The target is the nucleoid-associated protein YbaB from Roseimaritima, and the binder is a nanobody of 126 residues. YbaB-family proteins are small bacterial proteins that bind DNA. Every structure and every outcome described here was computed by a prediction model; none was measured in the laboratory.

Target sequence: MFKFGSIASMMGGLQKLPEAMAEMTEQLRNETFGVSAGDGAVTAVFNGLGDMLSIQFDSQQHADEQLQIWIREVCNQGHVEAKQKFAEAMQGVTNELKLDGLPGMDGALASLTGG

Starting nanobody sequence: QVQLVESGGGLVQAGDSLRLSCAASGRGLVLLGMAWFRQAPGKEREFVAAINLYDGSTYYADSVRGRFTISKDNAKNTVNLRMNSLKSEDTAIYYCAAGLTFRVGLYYLEGEYDYWGQGTQVTVSS

Computed backbone of the complex, before any changes:
Amino acid sequence: MFKFGSIASMMGGLQKLPEAMAEMTEQLRNETFGVSAGDGAVTAVFNGLGDMLSIQFDSQQHADEQLQIWIREVCNQGHVEAKQKFAEAMQGVTNELKLDGLPGMDGALASLTGG
Amino acid sequence: QVQLVESGGGLVQAGDSLRLSCAASGRGLVLLGMAWFRQAPGKEREFVAAINLYDGSTYYADSVRGRFTISKDNAKNTVNLRMNSLKSEDTAIYYCAAGLTFRVGLYYLEGEYDYWGQGTQVTVSS
């Protein structure tokens, strides 16, 4: 059972959620990180939303099949890392808005951002 | 894993220019940000300039804006700090720093950088 005070606090936090999510999304868009495979043979840059911003490799040094493997690795690694950054950012939003501990909140917030 | 080597420090006179370089070496990692910090005797280390290695955006402390320019040299895998109109207040050990992530709005914080050089001395005499 929820205490009455907890419900009131949750409603206050939920009213601020759309603006907080928009700010978080813009912060993630402006964050960049890199991934690599094959000791740097393939490198890629992503933003915190998981968009691949660039990919680079030297096709003269490696067979096509090997490059395809490393390209898949950097794509998957970038996606995994972006999901981790999103989760950390979402935890910060829920902490700031006092929304920690609501049943199902993690799933609800993820569905709102697609992330 | 990544090593940063600063060079170009030295003794100059007020009003002179100086160029610092920071060479990054290491394999398997992609650096997204590089910065210069400095520490004068008896003071805390302070932010000087940063560059976003992906898009080339540059950022400066107010005390150096308009006098210092940070840039990257893609051919040499280096970042430079050109310091014009040097003052005695610019005397410090200058450190190169590099990060695996770059976050706009947080680039001035030391904790945002994963790798640090050993520093190069810049001394400006009157």
């Amino acid at each position: 059972m929820f205490k009455f005070g907890s419900i009131a606090s949750m409603m206050g936090g939920l009213q601020k959620l759309p603006e907080a999510m928009a700010e978080m999304t813009e912060q993630l868009r402006n964050e960049t990180f890199g991934v690599s495979a094959g000791d740097g043979a393939v490198t890629a840059v992503f933003n915190g939303l998981g968009d691949m911003l660039s990919i680079q490799f030297d096709s003269q040094q490696h067979a096509d099949e090997q490059l395809q493997i490393w390209i898949r690795e950097v794509c998957n690694q970038g996606h995994v890392e972006a999901k981790q950054k999103f989760a950390e950012a979402m935890q910060g939003v829920t902490n700031e808005l006092k929304l920690d501990g609501l049943p199902g909140m993690d799933g609800a917030l993820a569905s709102l951002t697609g992330g | 894993q990544v090593q940063l080597v600063e060079s170009g420090g030295g003794l100059v006179q007020a009003g002179d220019s100086l160029r610092l370089s920071c060479a990054a070496s290491g394999r398997g990692l992609v650096l997204l940000g590089m910065a210069w910090f400095r520490q004068a005797p008896g003071k805390e280390r302070e932010f000087v300039a940063a560059i976003n290695l992906y898009d080339g955006s540059t950022y400066y402390a107010d005390s150096v804006r308009g006098r210092f320019t940070i840039s990257k040299d893609n051919a040499k895998n280096t970042v430079n700090l050109r310091m014009n109109s040097l003052k005695s207040e610019d005397t410090a050990i200058y450190y190169c720093a590099a990060g695996l992530t770059f976050r706009v709005g947080l680039y001035y914080l030391e904790g945002e950088y994963d790798y640090w050089g050993q520093g190069t001395q810049v001394t400006v005499s009157s």

Residues are numbered sequentially along each chain, so nanobody positions do not follow an antibody numbering scheme.

In the starting model, the nanobody sat mainly on a run of target residues from N30 to S36, with neighboring strand residues T43, V45 and L53 beside it. CDR1 supplied much of the nonpolar contact: the binder's V30 rested against the target's G34 and T43, while L32 met T32, F33 and V45. The backbone of G28 hydrogen-bonded to S36. From CDR2, Y54 lay against V45 and L53, and its side chain hydrogen-bonded to the backbone of L53. CDR3 covered the other end. There, F102 paired backbone to backbone with T32, T101 and R103 touched E31, and V104 touched N30.

Each variant below was built on the running best, meaning the best-ranked design up to that point.

## Trial 1: V30->T/L32->K

Both mutations fell in CDR1. In the starting design, V30 contacted the target's G34 and T43, and L32 contacted T32, F33 and V45. The variant replaced one nonpolar side chain with a small polar one and the other with a long, positively charged one.

Predicted affinity was much lower, and the starting design remained the running best. The model did not settle on a reliable placement for this variant, so there were no new contacts to read. A likely reason is that polarity and charge were poorly suited to a largely nonpolar patch, though the pair cannot show which mutation did more harm.

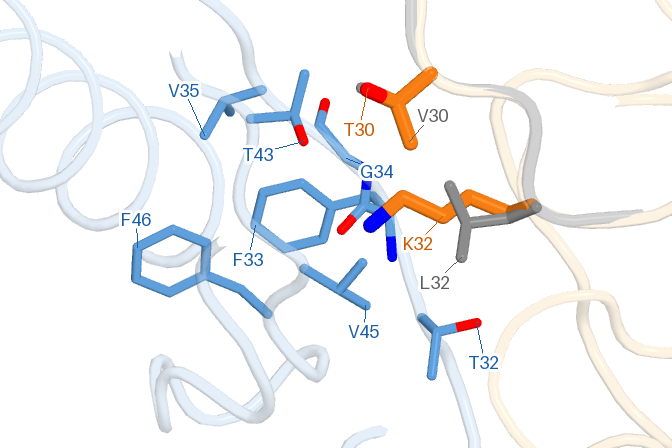
The L32->K and V30->T side chains (orange) laid onto the earlier design's pose, with the old side chains in gray and the target's T32, F33, G34, V35, T43, V45 and F46 in blue. Each close-up shows one of several predicted models, with close polar atoms joined by dashes; the description keeps to bonds found in a majority of the models.

## Trial 2: F102->W

F102, in CDR3, was joined to the target's T32 by a backbone-to-backbone hydrogen bond. The mutation exchanged one aromatic side chain for a larger one.

This variant's predicted affinity was higher, and it became the running best. W102 kept the backbone bond to T32. Nearby, V104 gained a backbone-to-backbone hydrogen bond with N30, while L32 lost its contact with V45. The added bond may have contributed, but the contacts listed for W102 itself do not explain the gain.

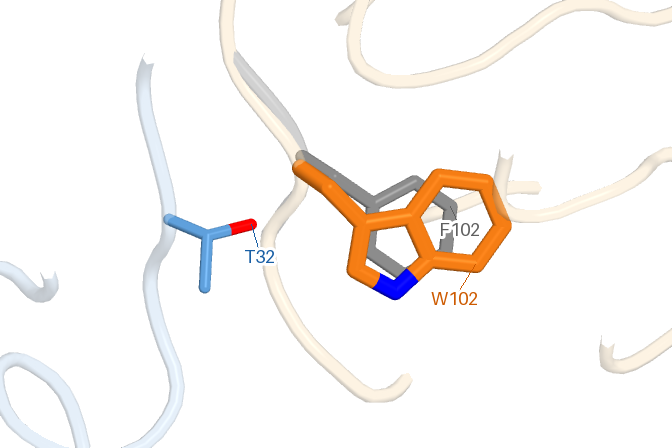
The F102->W mutation, shown with the target's T32.

## Trial 3: W102->F/V104->K

This variant restored phenylalanine at 102 and placed a lysine at 104. In the running best, W102 held the backbone bond to T32, while V104 both touched N30 and hydrogen-bonded to it through the backbone.

The combination was expected to hurt binding, and the running best stayed in place. F102 still made its backbone bond to T32, and L32 regained contact with V45. K104, however, kept only a marginal contact with N30 and lost the backbone bond. That loss is a plausible cause, but since both positions changed, the fall cannot be assigned to either one.

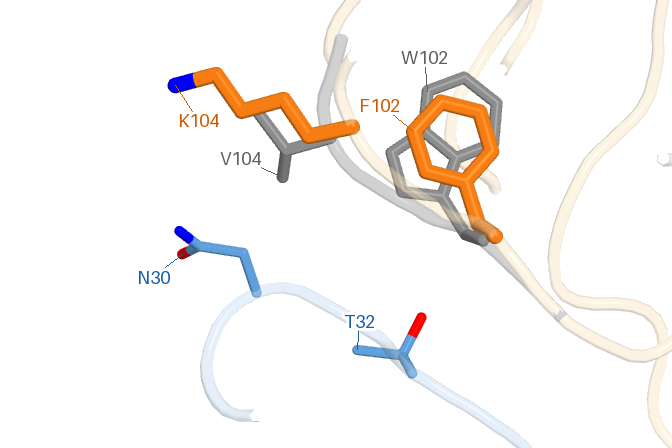
The W102->F and V104->K mutations, shown with the target's N30 and T32.

## Trial 4: L32->H

L32 was in contact with the target's T32 and F33. Here it alone was changed, to histidine, a more polar side chain with an aromatic ring.

Predicted affinity fell sharply, so the variant was not carried forward. No dependable pose emerged, and the new residue's contacts are therefore unknown. The result fits a site that favors a nonpolar side chain over a polar one, and this time no second mutation clouded the comparison.

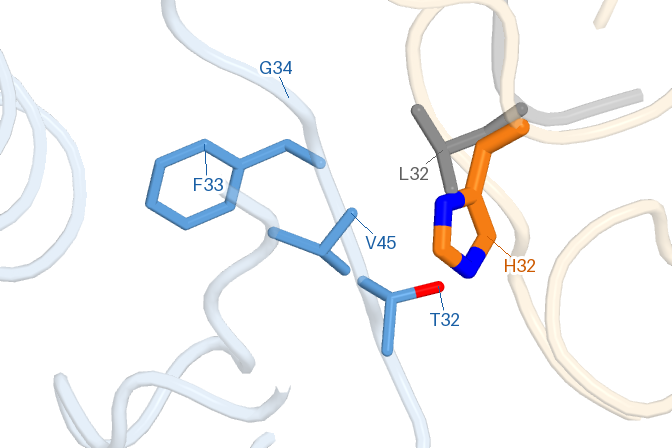
The L32->H mutation, shown with the target's T32, F33, G34 and V45.

## Trial 5: R103->V

R103, in CDR3, lay against the target's E31. Valine removed its positive charge and much of its length.

The change was expected to hurt, and R103 was retained in the running best. V103 still touched E31, and V30 picked up a contact with V35, but R27 lost its contact with D39. One reasonable inference is that a positive charge was useful beside the acidic E31, and valine could not supply it.

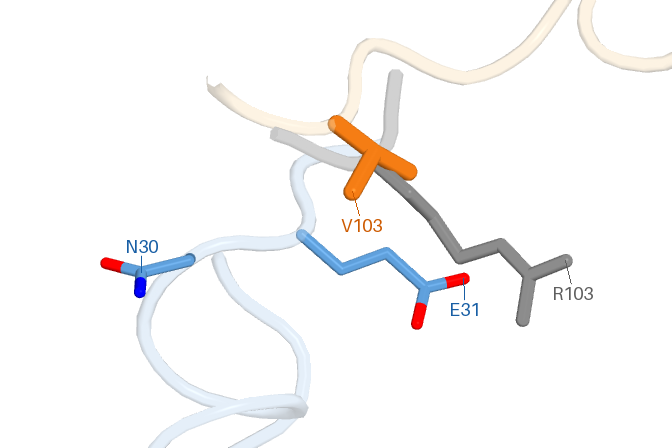
The R103->V mutation, shown with the target's N30 and E31.

## Trial 6: L32->Y/T101->I/R103->S

Three positions changed together. L32 contacted the target's T32 and F33, while T101 and R103 both contacted E31. The replacements were a large aromatic residue with a hydroxyl, a bulkier nonpolar residue and a small polar one.

For this variant, predicted affinity was far lower, and the running best was unchanged. Again the model gave no trustworthy placement. The loss of arginine's charge near E31 may have contributed, but the three effects cannot be separated.

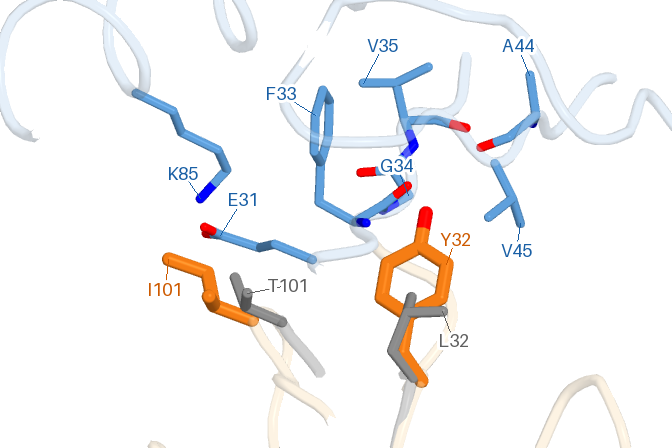
The L32->Y and T101->I mutations laid onto the earlier design's pose, shown with the target's E31, F33, G34, V35, A44, V45 and K85.

## Trial 7: V30->Q/V104->T

V30 sat against the target's G34 and T43. At the other end of the interface, V104 touched N30 and shared a backbone hydrogen bond with it. Both valines were replaced by polar residues.

The model predicted a large drop in affinity, and neither mutation was kept. With no reliable pose, the fate of the old contacts could not be traced. Loss of nonpolar character is a sensible explanation, particularly for the longer, polar glutamine at 30, but the two changes were not tested apart.

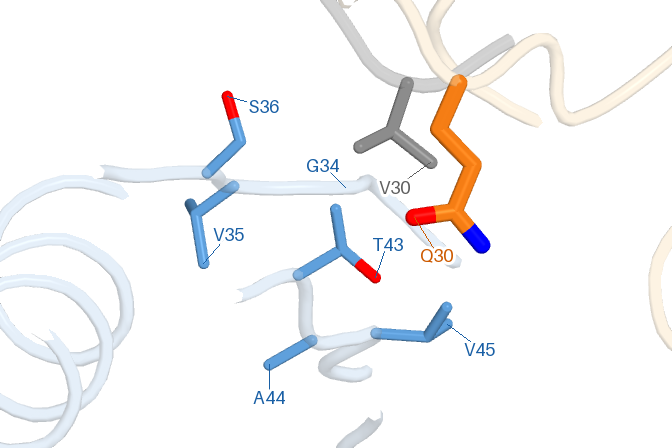
The V30->Q mutation, shown with the target's G34, V35, S36, T43, A44 and V45.

## Trial 8: L32->M/V104->P

L32 was touching the target's T32 and F33, and V104 was touching and hydrogen-bonding to N30. Methionine kept position 32 nonpolar while making it more flexible. Proline kept 104 nonpolar but has no backbone N-H to offer.

Predicted affinity rose, and the double variant became the running best. M32 reached T32, F33 and V45. P104 lost the backbone bond but touched both N30 and E31, and T101 gained a hydrogen bond to K85. The broader contact may account for the gain, though the credit belongs to the pair.

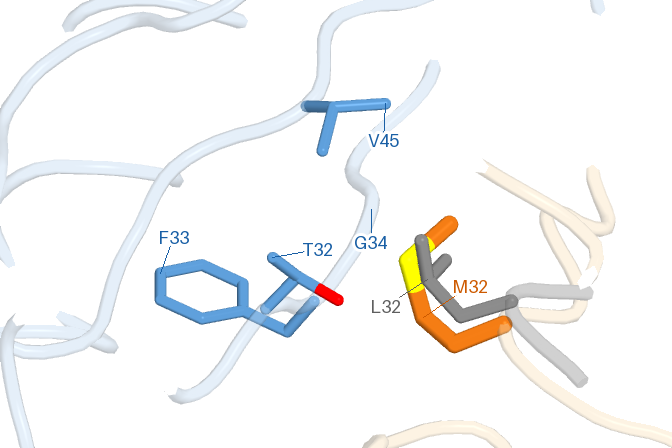
The L32->M mutation, shown with the target's T32, F33, G34 and V45.

## Trial 9: G28->F

G28 in CDR1 had no side chain to offer, but its backbone hydrogen-bonded to the target's S36. Phenylalanine added a large aromatic group.

Predicted affinity was essentially unchanged, and G28 stayed in the running best. F28 made new contacts with D39 and G40, but the backbone bond to S36 disappeared, as did a salt bridge between the binder's R27 and the target's D39. The gains and losses may have roughly cancelled.

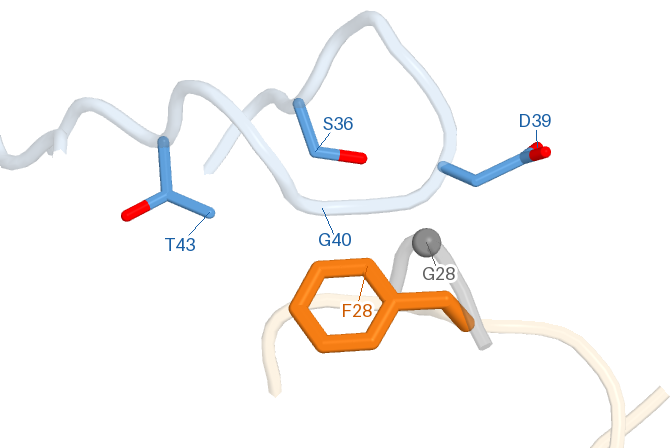
The G28->F mutation, shown with the target's S36, D39, G40 and T43.

## Trial 10: R27->K

R27 formed a salt bridge with the target's D39. Lysine preserved the positive charge on a different side chain.

The variant's predicted affinity was level with that of the running best, which was left as it was. K27 made no lasting contact with the target. Losing the salt bridge without a visible penalty suggests that it contributed little to the prediction.

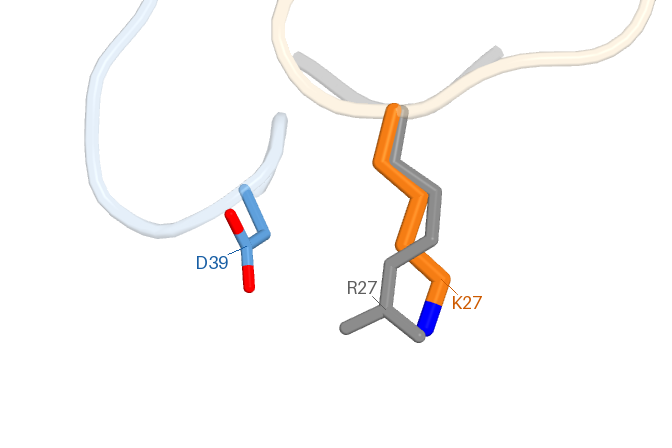
The R27->K mutation, shown with the target's D39.

## Trial 11: V30->T

V30 contacted the target's G34 and T43. Threonine is similar in size but carries a polar hydroxyl, and this time it was tested without a change at 32.

Predicted affinity was lower, and valine was kept. T30 still touched G34 but no longer T43. The likely explanation is that the more polar side chain suited this nonpolar contact less well.

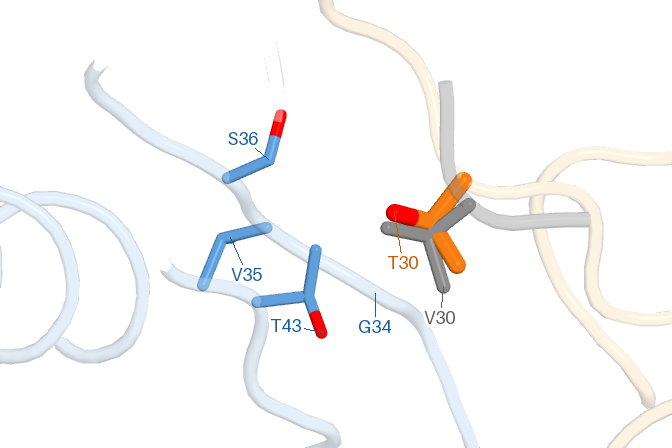
The V30->T mutation, shown with the target's G34, V35, S36 and T43.

## Trial 12: G28->F/L29->V/Y54->F

The phenylalanine at 28 returned with two companions. G28 supplied a backbone hydrogen bond to the target's S36, L29 made only slight contact with S36, and Y54 lay against V45 and L53. The mutation at 54 removed a hydroxyl while keeping the aromatic ring.

Together these changes were expected to help, and the variant became the running best. F28 now touched S36, D39, G40 and T43, a wider set than in the earlier single mutation. V29 had no lasting contact, F54 kept both of its neighbors, and the R27 salt bridge with D39 was lost. The wider aromatic contact is a plausible source of the gain, but no variant separated the three mutations in this setting.

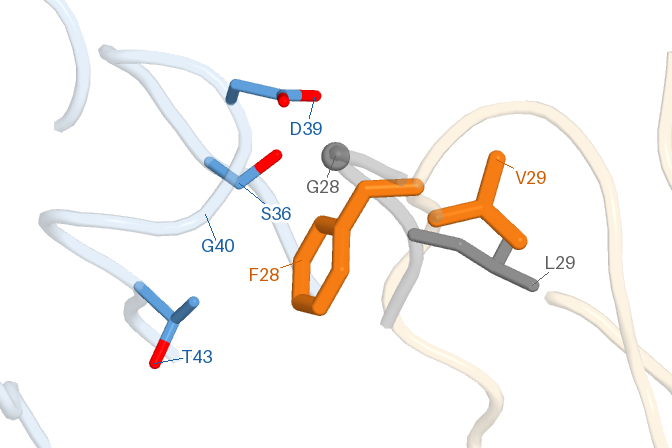
The G28->F and L29->V mutations, shown with the target's S36, D39, G40 and T43.

## Trial 13: G56->D/T101->V

G56, in CDR2, had no lasting target contact, while T101 hydrogen-bonded to the target's K85. The variant added a negative charge at 56 and replaced threonine's hydroxyl with a methyl group.

Predicted affinity held steady, so the running best was not replaced. D56 also stayed out of contact. V101 lost the bond to K85 and only grazed E31, T32, F33 and K85, while R103 gained a salt bridge with E31. That new salt bridge may have offset the lost hydrogen bond.

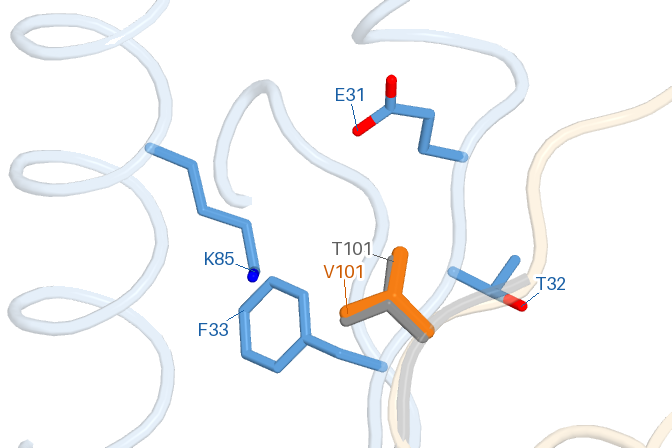
The T101->V mutation, shown with the target's E31, T32, F33 and K85.

## Trial 14: V30->I/R103->V

V30 contacted the target's G34 and T43, and R103 contacted E31. Isoleucine made position 30 slightly larger, while valine again removed the charge at 103.

Predicted affinity fell steeply, and both original residues were retained. Yet I30 touched G34, V35 and T43, and V103 still touched E31, so the contacts do not explain the size of the fall. The loss of charge near E31 may be part of it; the effect of isoleucine alone remains unknown.

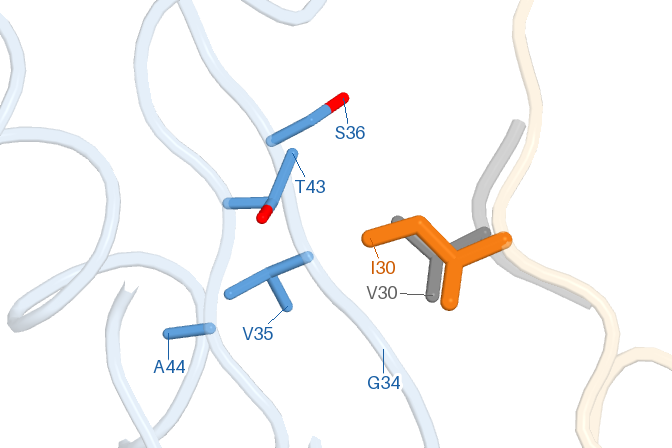
The V30->I mutation, shown with the target's G34, V35, S36, T43 and A44.

## Trial 15: T101->V

This variant tested valine at 101 without the change at 56. T101 hydrogen-bonded to the target's K85 in the running best.

There was no meaningful change in predicted affinity, and threonine stayed. As before, V101 made only light contact with E31, T32, F33 and K85, and R103 formed a salt bridge with E31. One polar interaction again seems to have made up for the other.

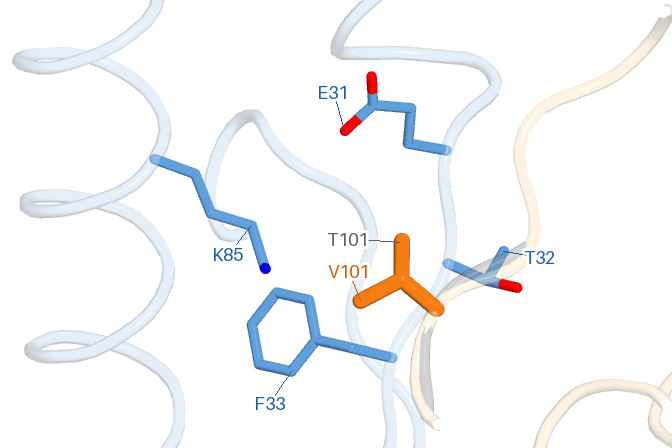
The T101->V mutation, shown with the target's E31, T32, F33 and K85.

## The best design and what this target wants

The overall best was the variant from trial 12, which combined F102->W, L32->M/V104->P and G28->F/L29->V/Y54->F. Its predicted affinity was far higher than that of the starting design.

Final nanobody sequence: QVQLVESGGGLVQAGDSLRLSCAASGRFVVLMGMAWFRQAPGKEREFVAAINLFDGSTYYADSVRGRFTISKDNAKNTVNLRMNSLKSEDTAIYYCAAGLTWRPGLYYLEGEYDYWGQGTQVTVSS

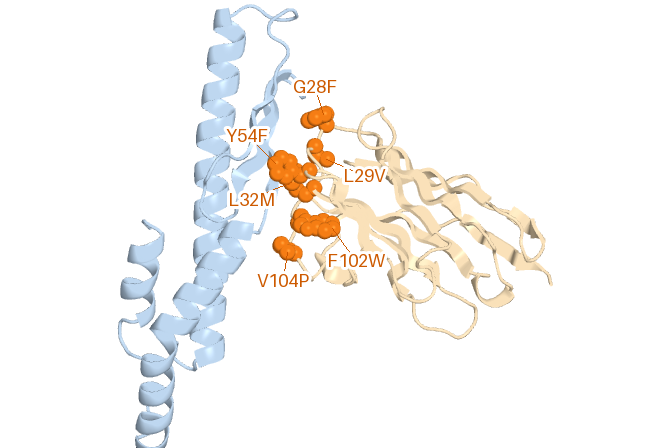
The whole final complex, with the target in pale blue, the nanobody in pale orange and the side chains that differ from the start as orange spheres.

The predictions favor a nonpolar center in CDR1. At 30, valine against G34 and T43 was the best choice tried: threonine alone was worse, while glutamine and isoleucine appeared only in combinations that fell sharply. At 32, leucine and methionine suited T32, F33 and V45. Histidine alone was very unfavorable, and lysine and tyrosine occurred only in failing combinations.

Around this center, aromatic residues are favored at 28, 54 and 102, with different degrees of support. Tryptophan at 102 improved on phenylalanine directly, while both kept the backbone bond to T32. Phenylalanine at 28 was neutral alone and part of a gain in combination. At 54, both aromatic residues kept contact with V45 and L53, but the benefit of phenylalanine was never isolated.

At the E31 end, the predictions favor keeping arginine at 103, since valine alone was worse. Proline at 104 belonged to a successful pair, whereas lysine and threonine there came only in losing combinations. Positions 27 and 101 were more tolerant: lysine for arginine and valine for threonine changed little.

For a new binder, the predictions favor fitting nonpolar side chains to the G34, T43, F33 and V45 region, placing aromatic residues around it and keeping a positive charge near E31. They advise against polar or charged replacements in the nonpolar center, and against counting contacts alone, because a variant can keep its contacts and still be predicted to bind much less well.